The target is large ribosomal subunit protein uL23.

Target sequence: MATITDPRDIILAPVISEKSYGLIEDNVYTFVVHPDSNKTQIKIAIEKIFDVKVDSVNTANRQGKRKRTRTGFGKRKSTKRAIVKLAAGSKPIDLFGAPA

Starting minibinder sequence: GPVIEFKNGAEEEADTLIELYEEIKKEFEILRLVMNRVVSGSETYYNVFIRFRDEDGNIKYAFVIFIKSDSFEDIARRAKKNIEYIEKDFDPDQ

Folding the sequences together gives this model.
Amino acid sequence: MATITDPRDIILAPVISEKSYGLIEDNVYTFVVHPDSNKTQIKIAIEKIFDVKVDSVNTANRQGKRKRTRTGFGKRKSTKRAIVKLAAGSKPIDLFGAPA
Amino acid sequence: GPVIEFKNGAEEEADTLIELYEEIKKEFEILRLVMNRVVSGSETYYNVFIRFRDEDGNIKYAFVIFIKSDSFEDIARRAKKNIEYIEKDFDPDQ
């Protein structure tokens, strides 16, 4: 069983939408994460790369379905999202400036 | 040109960010780059948050994270890979 240890291989991309962007004021952030990662690995990775304190992580599998794959490469790839709530008193994750 | 911001002393890696910008702008219209320096344990991470415009004119966001010992080749490869993970059909108006 392969073990993912590098935080940069666990936390792959932010999810920025009207919904997720609106939750930043509540210290809730959404990321695309490695499908084989678990909540503990995600918590540790976020805390390391952003120097924050995480209260909880919830994960959800994302179904790829919006686009017909023409290439076959990486389109059918399973993805996982992580909804990360920072602990009370934690500083925010400084993605592109403090939330208003 | 794009807005480039450095936070928490990240300007020490400004040359790396400029090289990354030059590589990514070949494919995307970059609007903003924010690099934040984070010391965590014995490691220093440089978190680059990228605001760009895709081919349809939609605003998209990506990030890449590197450490000082990374080669530029690895940084650029990771950035390109991370951009591929962005969900292109993520439409906030639906």

Every structure and every effect on binding described here is computed, not measured.

## Variant 1: V38Y+D70Y

The binder's Val38, on strand 2, rests against target Phe50 and Asp51, while Asp70, in a loop, forms a salt bridge with target Arg8. Turning both into tyrosine is predicted to diminish binding, so the starting design remains the running best. Tyr38 lies against target Ile49 and Phe50, and Tyr70 hydrogen-bonds to target Asp6 and Arg8. The lost charge pair or the added bulk may be responsible, but the two substitutions cannot be separated.

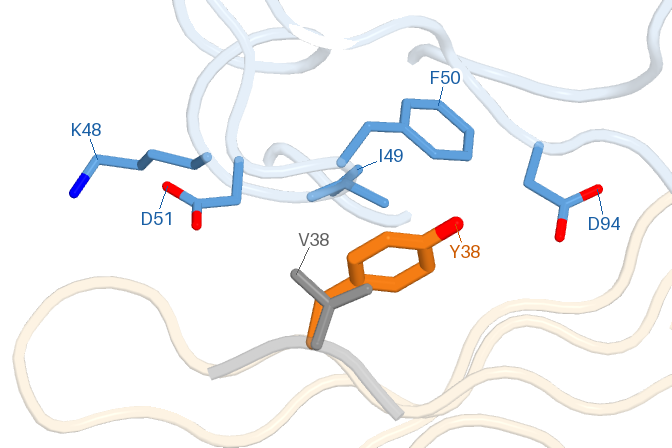
V38Y, with the old side chain in gray, the new one in orange, and target Lys48, Ile49, Phe50, Asp51 and Asp94 in blue. Throughout, dashed lines are the polar contacts of just the one model drawn; a bond that most other predictions lack is treated as absent in the text.

## Variant 2: V34I+F90Y

Binder Val34, on strand 2, touches target Phe96, and the binder's loop residue Phe90 covers target Val15, Ile16 and Ser17. Enlarging each a little leaves predicted binding about the same, and neither substitution is kept. Ile34 only grazes target Phe96, as Tyr90 does target Ile16, which suggests that the exact fit at these two spots matters little.

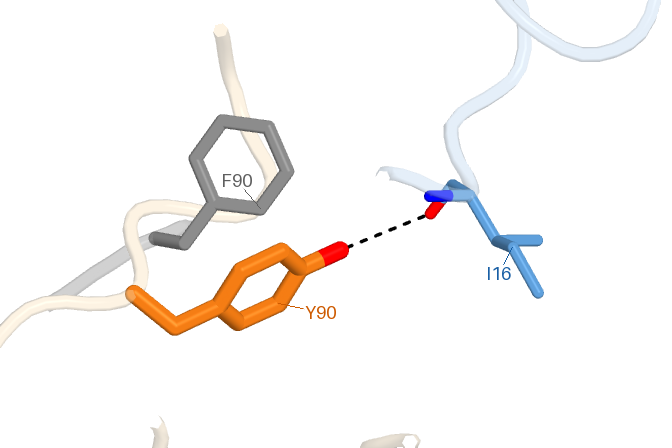
F90Y beside target Ile16, with the old binder laid onto the new pose.

## Variant 3: S40N+Y85F

On binder strand 2, Ser40 hydrogen-bonds to the backbone of target Lys48. Tyr85, on helix 2, lies against target Leu12, Val32 and Lys77 and hydrogen-bonds to the lysine. The pair makes no appreciable difference to predicted binding. Asn40 keeps the backbone bond and adds one to target Glu47, while Phe85 holds the two hydrophobic contacts and loses Lys77. Either the tyrosine hydroxyl is dispensable or a gain and a loss cancel.

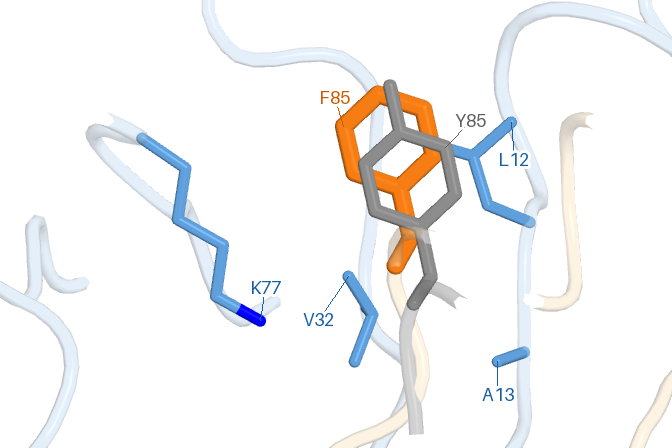
Y85F among target Leu12, Ala13, Val32 and Lys77.

## Variant 4: N82F+Y85V

Both sites are on binder helix 2, where Asn82 hydrogen-bonds to the backbone of target Leu12 and Tyr85 leans on the same leucine. Predicted binding holds steady. Phe82 replaces the hydrogen bond with packing against Leu12, which the short Val85 scarcely reaches. A ring gained on one helical turn may make up for a ring lost on the next.

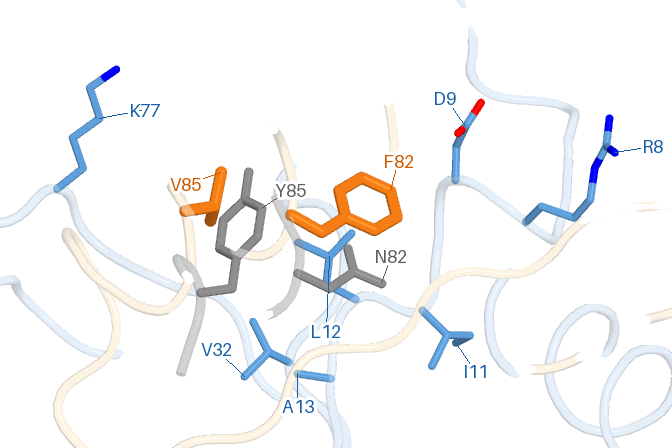
N82F+Y85V with nearby target residues, including Leu12, Ala13, Val32 and Lys77.

## Variant 5: Y45W

Tyr45, on binder strand 3, sits against target Lys48 and Ile49. With tryptophan in its place, binding is predicted to stay much as it was. The indole keeps Ile49 and trades Lys48 for target Pro7 and Arg8, so the larger ring seems to redistribute contact without improving it.

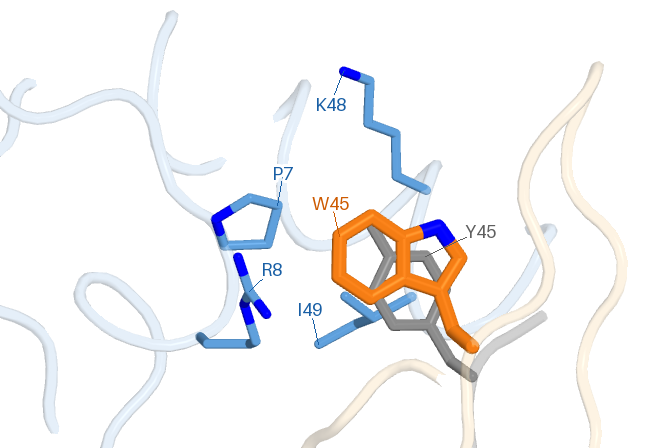
Y45W with target Pro7, Arg8, Lys48 and Ile49.

## Variant 6: D70S+N82D

This variant removes the charge of binder Asp70, the partner of target Arg8, and puts one at Asn82, which bonds to the backbone of target Leu12. The predicted effect on binding is neutral, although the pose shifts. Ser70 hydrogen-bonds to Arg8, and Asp82 has no lasting contact with the target. Binder Asp74 takes over the salt bridge to Arg8, which may cushion the change.

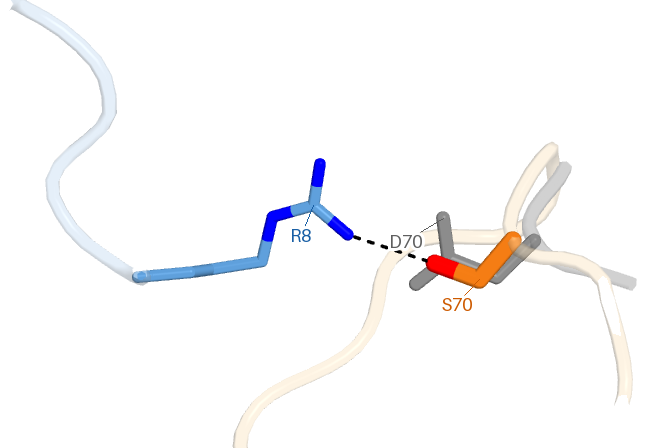
D70S next to target Arg8.

## Variant 7: E87A

Glu87, on binder helix 2, forms salt bridges with target Arg62 and Arg81. Cutting it back to alanine is predicted to boost binding, and this variant becomes the running best.

Ala87 makes no persistent contact of its own. Elsewhere, binder Asn36, Phe49 and Tyr61 gain contacts with target Phe96, Ala98 and Pro14 respectively, while binder Lys7 lets go of target Asp94. Salt bridges often barely repay the cost of shedding water, and alanine favors a helix, so the smaller residue may let the binder settle better as a whole. The local contacts alone do not explain the gain.

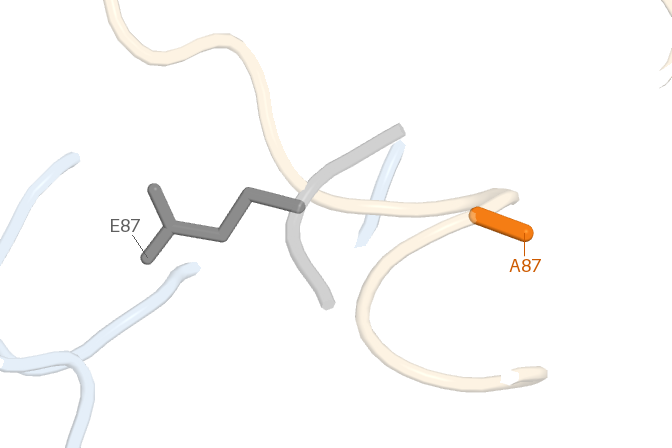
E87A, with the old binder laid onto the new pose and no target residue near enough to draw.

## Variant 8: F66Y

Phe66, on binder strand 4, only brushes target Arg8. Adding a hydroxyl has little effect on predicted binding relative to the running best, which now carries E87A. Tyr66 is just as marginal a contact, probably too peripheral to matter. Binder Arg78 loses its salt bridges to target Asp6 and Asp9 at no evident cost.

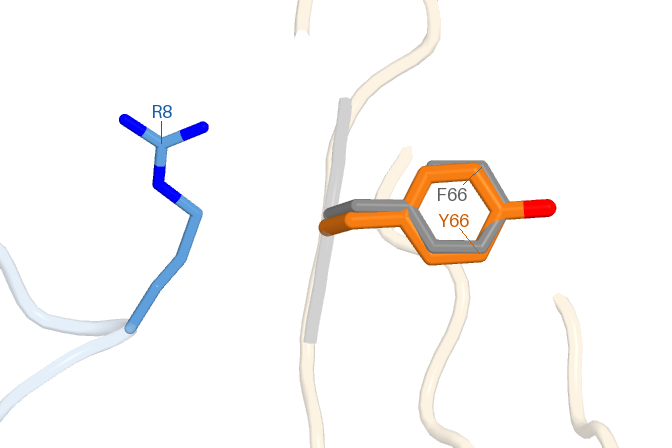
F66Y near target Arg8.

## Variant 9: R51Q+F90Y

In the running best, Arg51 on strand 3 hydrogen-bonds to the backbone of target Ala100, and Phe90 sits against target Val15, Val32 and Arg81. Replacing both leaves predicted binding essentially unchanged. Neither Gln51 nor Tyr90 stays in touch with the target, though binder Asp93 picks up target Ser17. As in variant 2, the packing of Phe90 looks expendable.

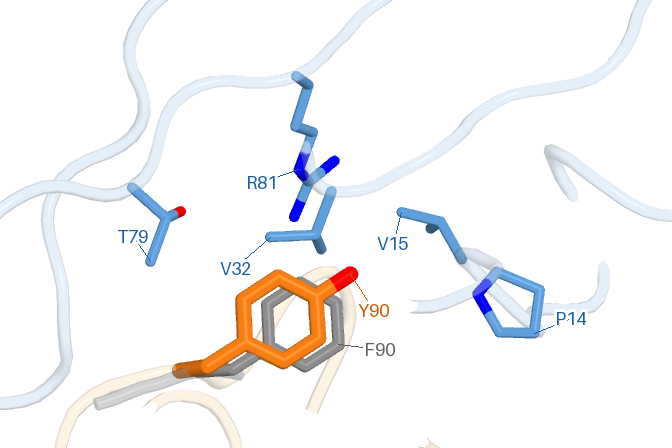
F90Y with target Pro14, Val15, Val32, Thr79 and Arg81.

## Variant 10: N47W+I65E

Asn47, on binder strand 3, hydrogen-bonds to the backbone of target Ile49, and Ile65, on strand 4, touches that isoleucine and target Arg8. Together the substitutions are predicted to diminish binding sharply. Trp47 lies against target Ile49, Phe50 and Phe96 without the hydrogen bond, and Glu65 keeps the old neighbors but forms no salt bridge with Arg8. An unsatisfied backbone group could be costly, as could a carboxylate against a hydrophobic side chain; this variant cannot apportion the loss.

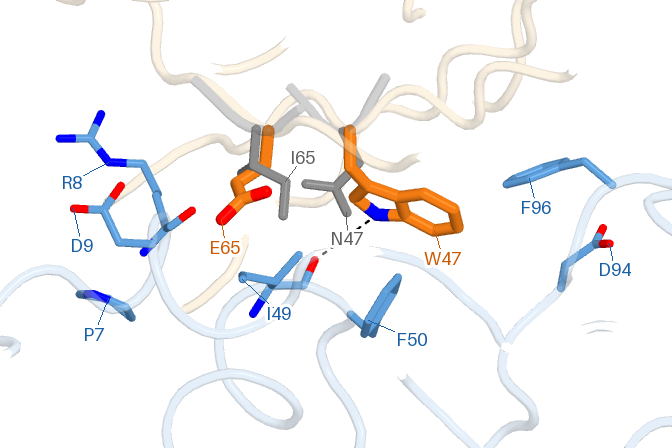
N47W+I65E amid target residues including Arg8, Ile49, Phe50 and Phe96.

## Variant 11: N47W+D56V

The same replacement of binder Asn47 now comes with one at Asp56, a loop residue that just reaches target Arg76. This pair is predicted to diminish binding, though less severely. Trp47 meets target Phe50, Asp94 and Leu95, and Val56 has no stable partner. Again the bond to target Ile49 is gone, along with the one from binder Arg32 to the backbone of target Phe96, so suspicion falls on position 47.

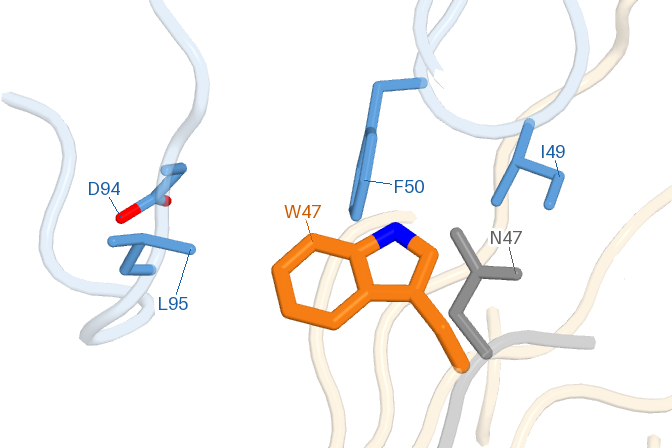
N47W with target Ile49, Phe50, Asp94 and Leu95.

## Variant 12: I67Q

Ile67, in a binder loop, leans on target Arg8. Glutamine here neither boosts nor diminishes predicted binding to any clear degree. It keeps the packing and adds a hydrogen bond to the arginine, a bond that may be worth little more than those both side chains would make with water.

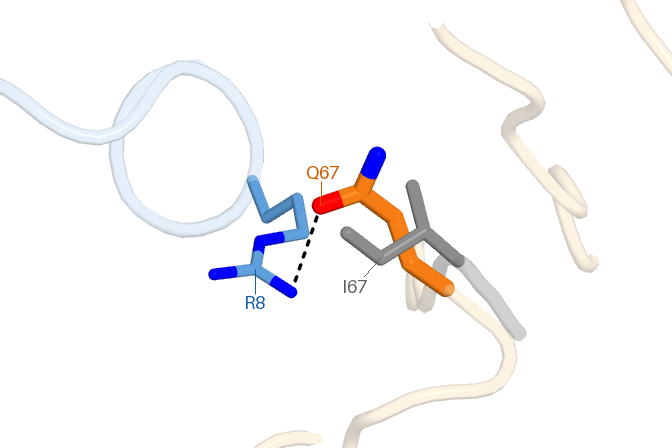
I67Q alongside target Arg8.

## Variant 13: Q94K

The binder's C-terminal Gln94 makes glancing contact with target Arg62, Gln63, Lys65 and Arg81. With lysine, predicted binding stays level. Lys94 skims only Arg62, and binder Asp91 loses touch with target Lys65. A mobile chain end can probably keep the added positive charge away from this basic patch.

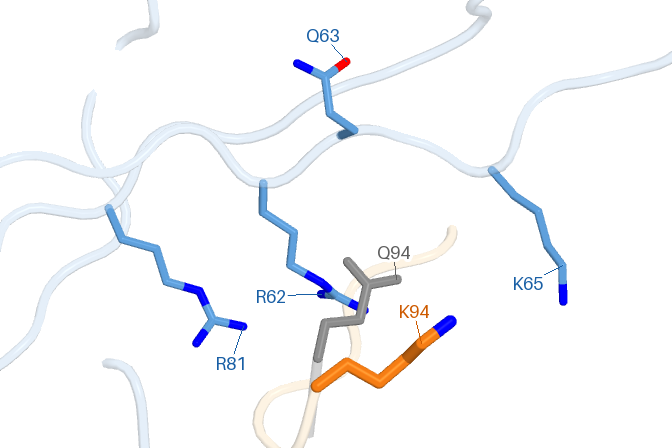
Q94K with target Arg62, Gln63, Lys65 and Arg81.

## Variant 14: N47F

Here binder Asn47, with its hydrogen bond to the backbone of target Ile49, is replaced on its own. Phenylalanine is predicted to diminish binding greatly. The ring contacts target Ile49 and Phe50 but cannot make the bond. Binder Val38 also comes away from target Phe50 and Asp51, and binder Arg32 from the backbone of target Phe96.

This isolates position 47, where all three variants with an aromatic residue fare worse. The likely reading is that the site needs a compact polar side chain that satisfies the target backbone and leaves room for the neighboring strand to make its contacts.

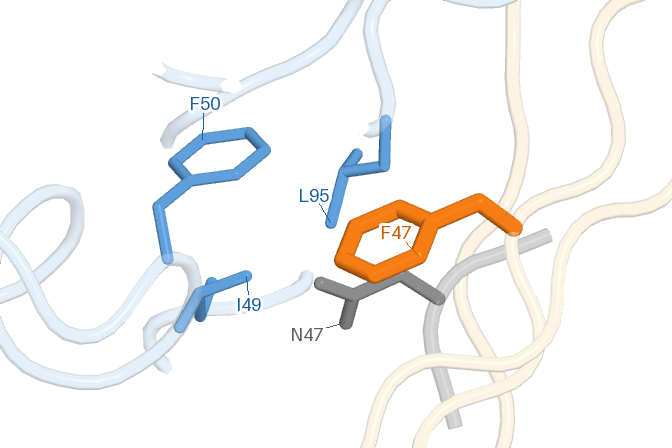
N47F with target Ile49, Phe50 and Leu95.

## Variant 15: Y45E+F63I

Binder Tyr45 touches target Arg8 and Lys48 in the running best. Phe63, on strand 4, nestles among target Ile11, Leu12, Ala13, Pro14, Phe31 and Phe50, and its backbone hydrogen-bonds to that of Leu12. Losing both rings is predicted to leave binding about where it was. Glu45 forms a salt bridge with Lys48, and Ile63 keeps the backbone bond and the contacts from Leu12 to Pro14. Binder Phe49 picks up target Phe50, which together with the new charge pair may offset the lost packing.

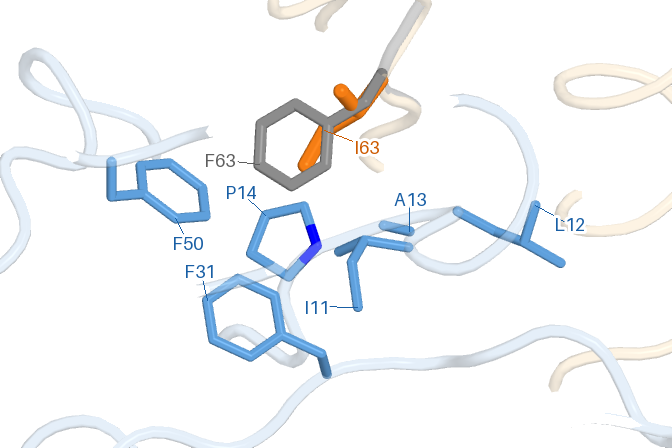
F63I among target Ile11, Leu12, Ala13, Pro14, Phe31 and Phe50.

## Variant 16: I65S+D89Y

Binder Ile65 lies against target Arg8 and Ile49, while Asp89, at the end of helix 2, has only faint contact with target Arg76, Lys77 and Thr79. The combination is predicted to boost binding, and both substitutions join E87A in the running best.

Ser65 keeps the same two neighbors. Tyr89 rests on target Lys77 and makes a main-chain hydrogen bond with the backbone of target Lys65, which also gains a salt bridge to binder Asp56. An aromatic ring suits the long aliphatic stem of a lysine, so the tyrosine offers a plausible explanation, but neither substitution is tested alone.

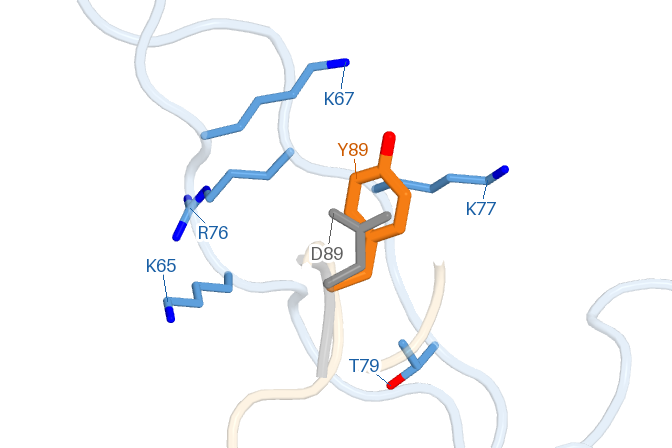
D89Y with target Lys65, Lys67, Arg76, Lys77 and Thr79.

## Variant 17: Y85Q+I86W

On helix 2 of the new running best, Tyr85 contacts target Leu12, Lys77 and Thr79 and bonds to the backbone of target Ser78. Its neighbor Ile86 sits on target Ala13 and Val32. Changing both diminishes predicted binding, and the variant is dropped. Gln85 retains only Lys77, Trp86 keeps the isoleucine's partners, and binder Phe90 loses target Val15. Position 85 tolerated hydrophobic replacements in earlier pairs, so the cost may lie in the glutamine's polarity, the tryptophan's bulk, or both.

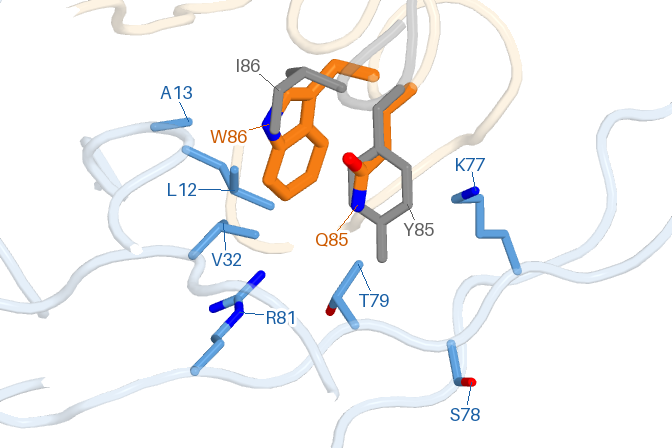
Y85Q+I86W with target residues including Leu12, Ala13, Val32, Lys77, Ser78 and Thr79.

## Variant 18: S40T+S65A

Binder Ser40 bonds to the backbone of target Lys48 and touches target Asp51, while binder Ser65 meets target Arg8 and Ile49. No real change in binding is predicted, and the running best stands. Thr40 preserves the backbone bond, and Ala65 keeps only Ile49, suggesting that the hydroxyl at position 65 is not essential.

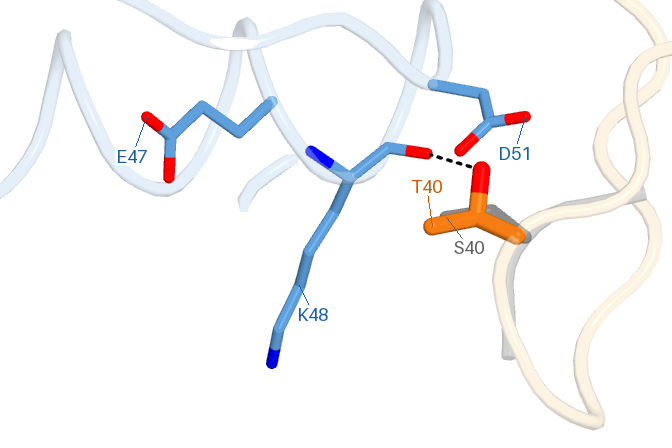
S40T beside target Glu47, Lys48 and Asp51.

## The overall best

The best design is variant 16, which carries I65S+E87A+D89Y. Together these substitutions are predicted to boost binding greatly over the starting design, and the interface is modelled with confidence.

Final sequence: GPVIEFKNGAEEEADTLIELYEEIKKEFEILRLVMNRVVSGSETYYNVFIRFRDEDGNIKYAFVSFIKSDSFEDIARRAKKNIEYIAKYFDPDQ

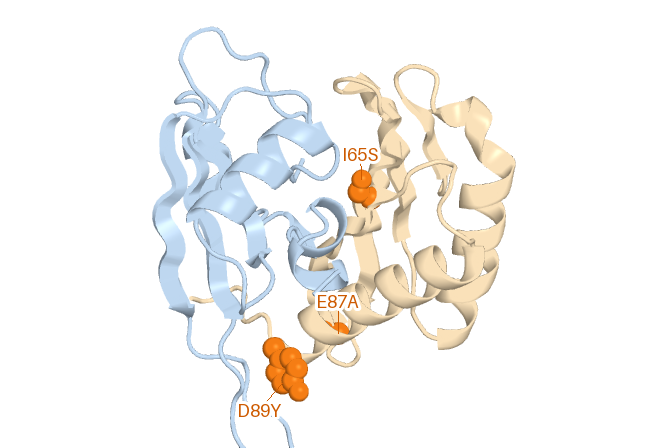
The whole final complex, with the target in pale blue, the binder in pale orange and the side chains that differ from the start as orange spheres.

## What this target wants from a binder

The predictions favor a sheet that covers the target's hydrophobic residues while satisfying the backbone beside them. Binder Val34, Val38, Phe49, Tyr61 and Phe63 supply nonpolar surface for target Pro14, Ile49, Phe50 and Phe96. Hydrogen bonds run from binder Ser40, Asn47 and the main chain at position 63 to the target backbone at Lys48, Ile49 and Leu12 respectively. The compact, polar Asn47 is the clearest requirement. In paired substitutions, position 40 accepts other small hydrogen-bonding residues, position 63 accepts isoleucine, and position 65 does well with serine or alanine.

Along binder helix 2, the favored arrangement has Tyr85 and Ile86 over target Leu12, Ala13 and Val32, alanine in place of glutamate at 87, and Tyr89 against target Lys77, the last tested only with a small residue at 65. Although this part of the target is basic, both gains in predicted binding involve removing an acidic side chain from the helix, so matching charges is a poor guide here.

Above all, the predictions argue against an aromatic residue at binder position 47. They also disfavor V38Y+D70Y and Y85Q+I86W as pairs, and possibly glutamate at 65. The substitutions tried at binder positions 66, 67, 90 and 94 leave predicted binding about where it was.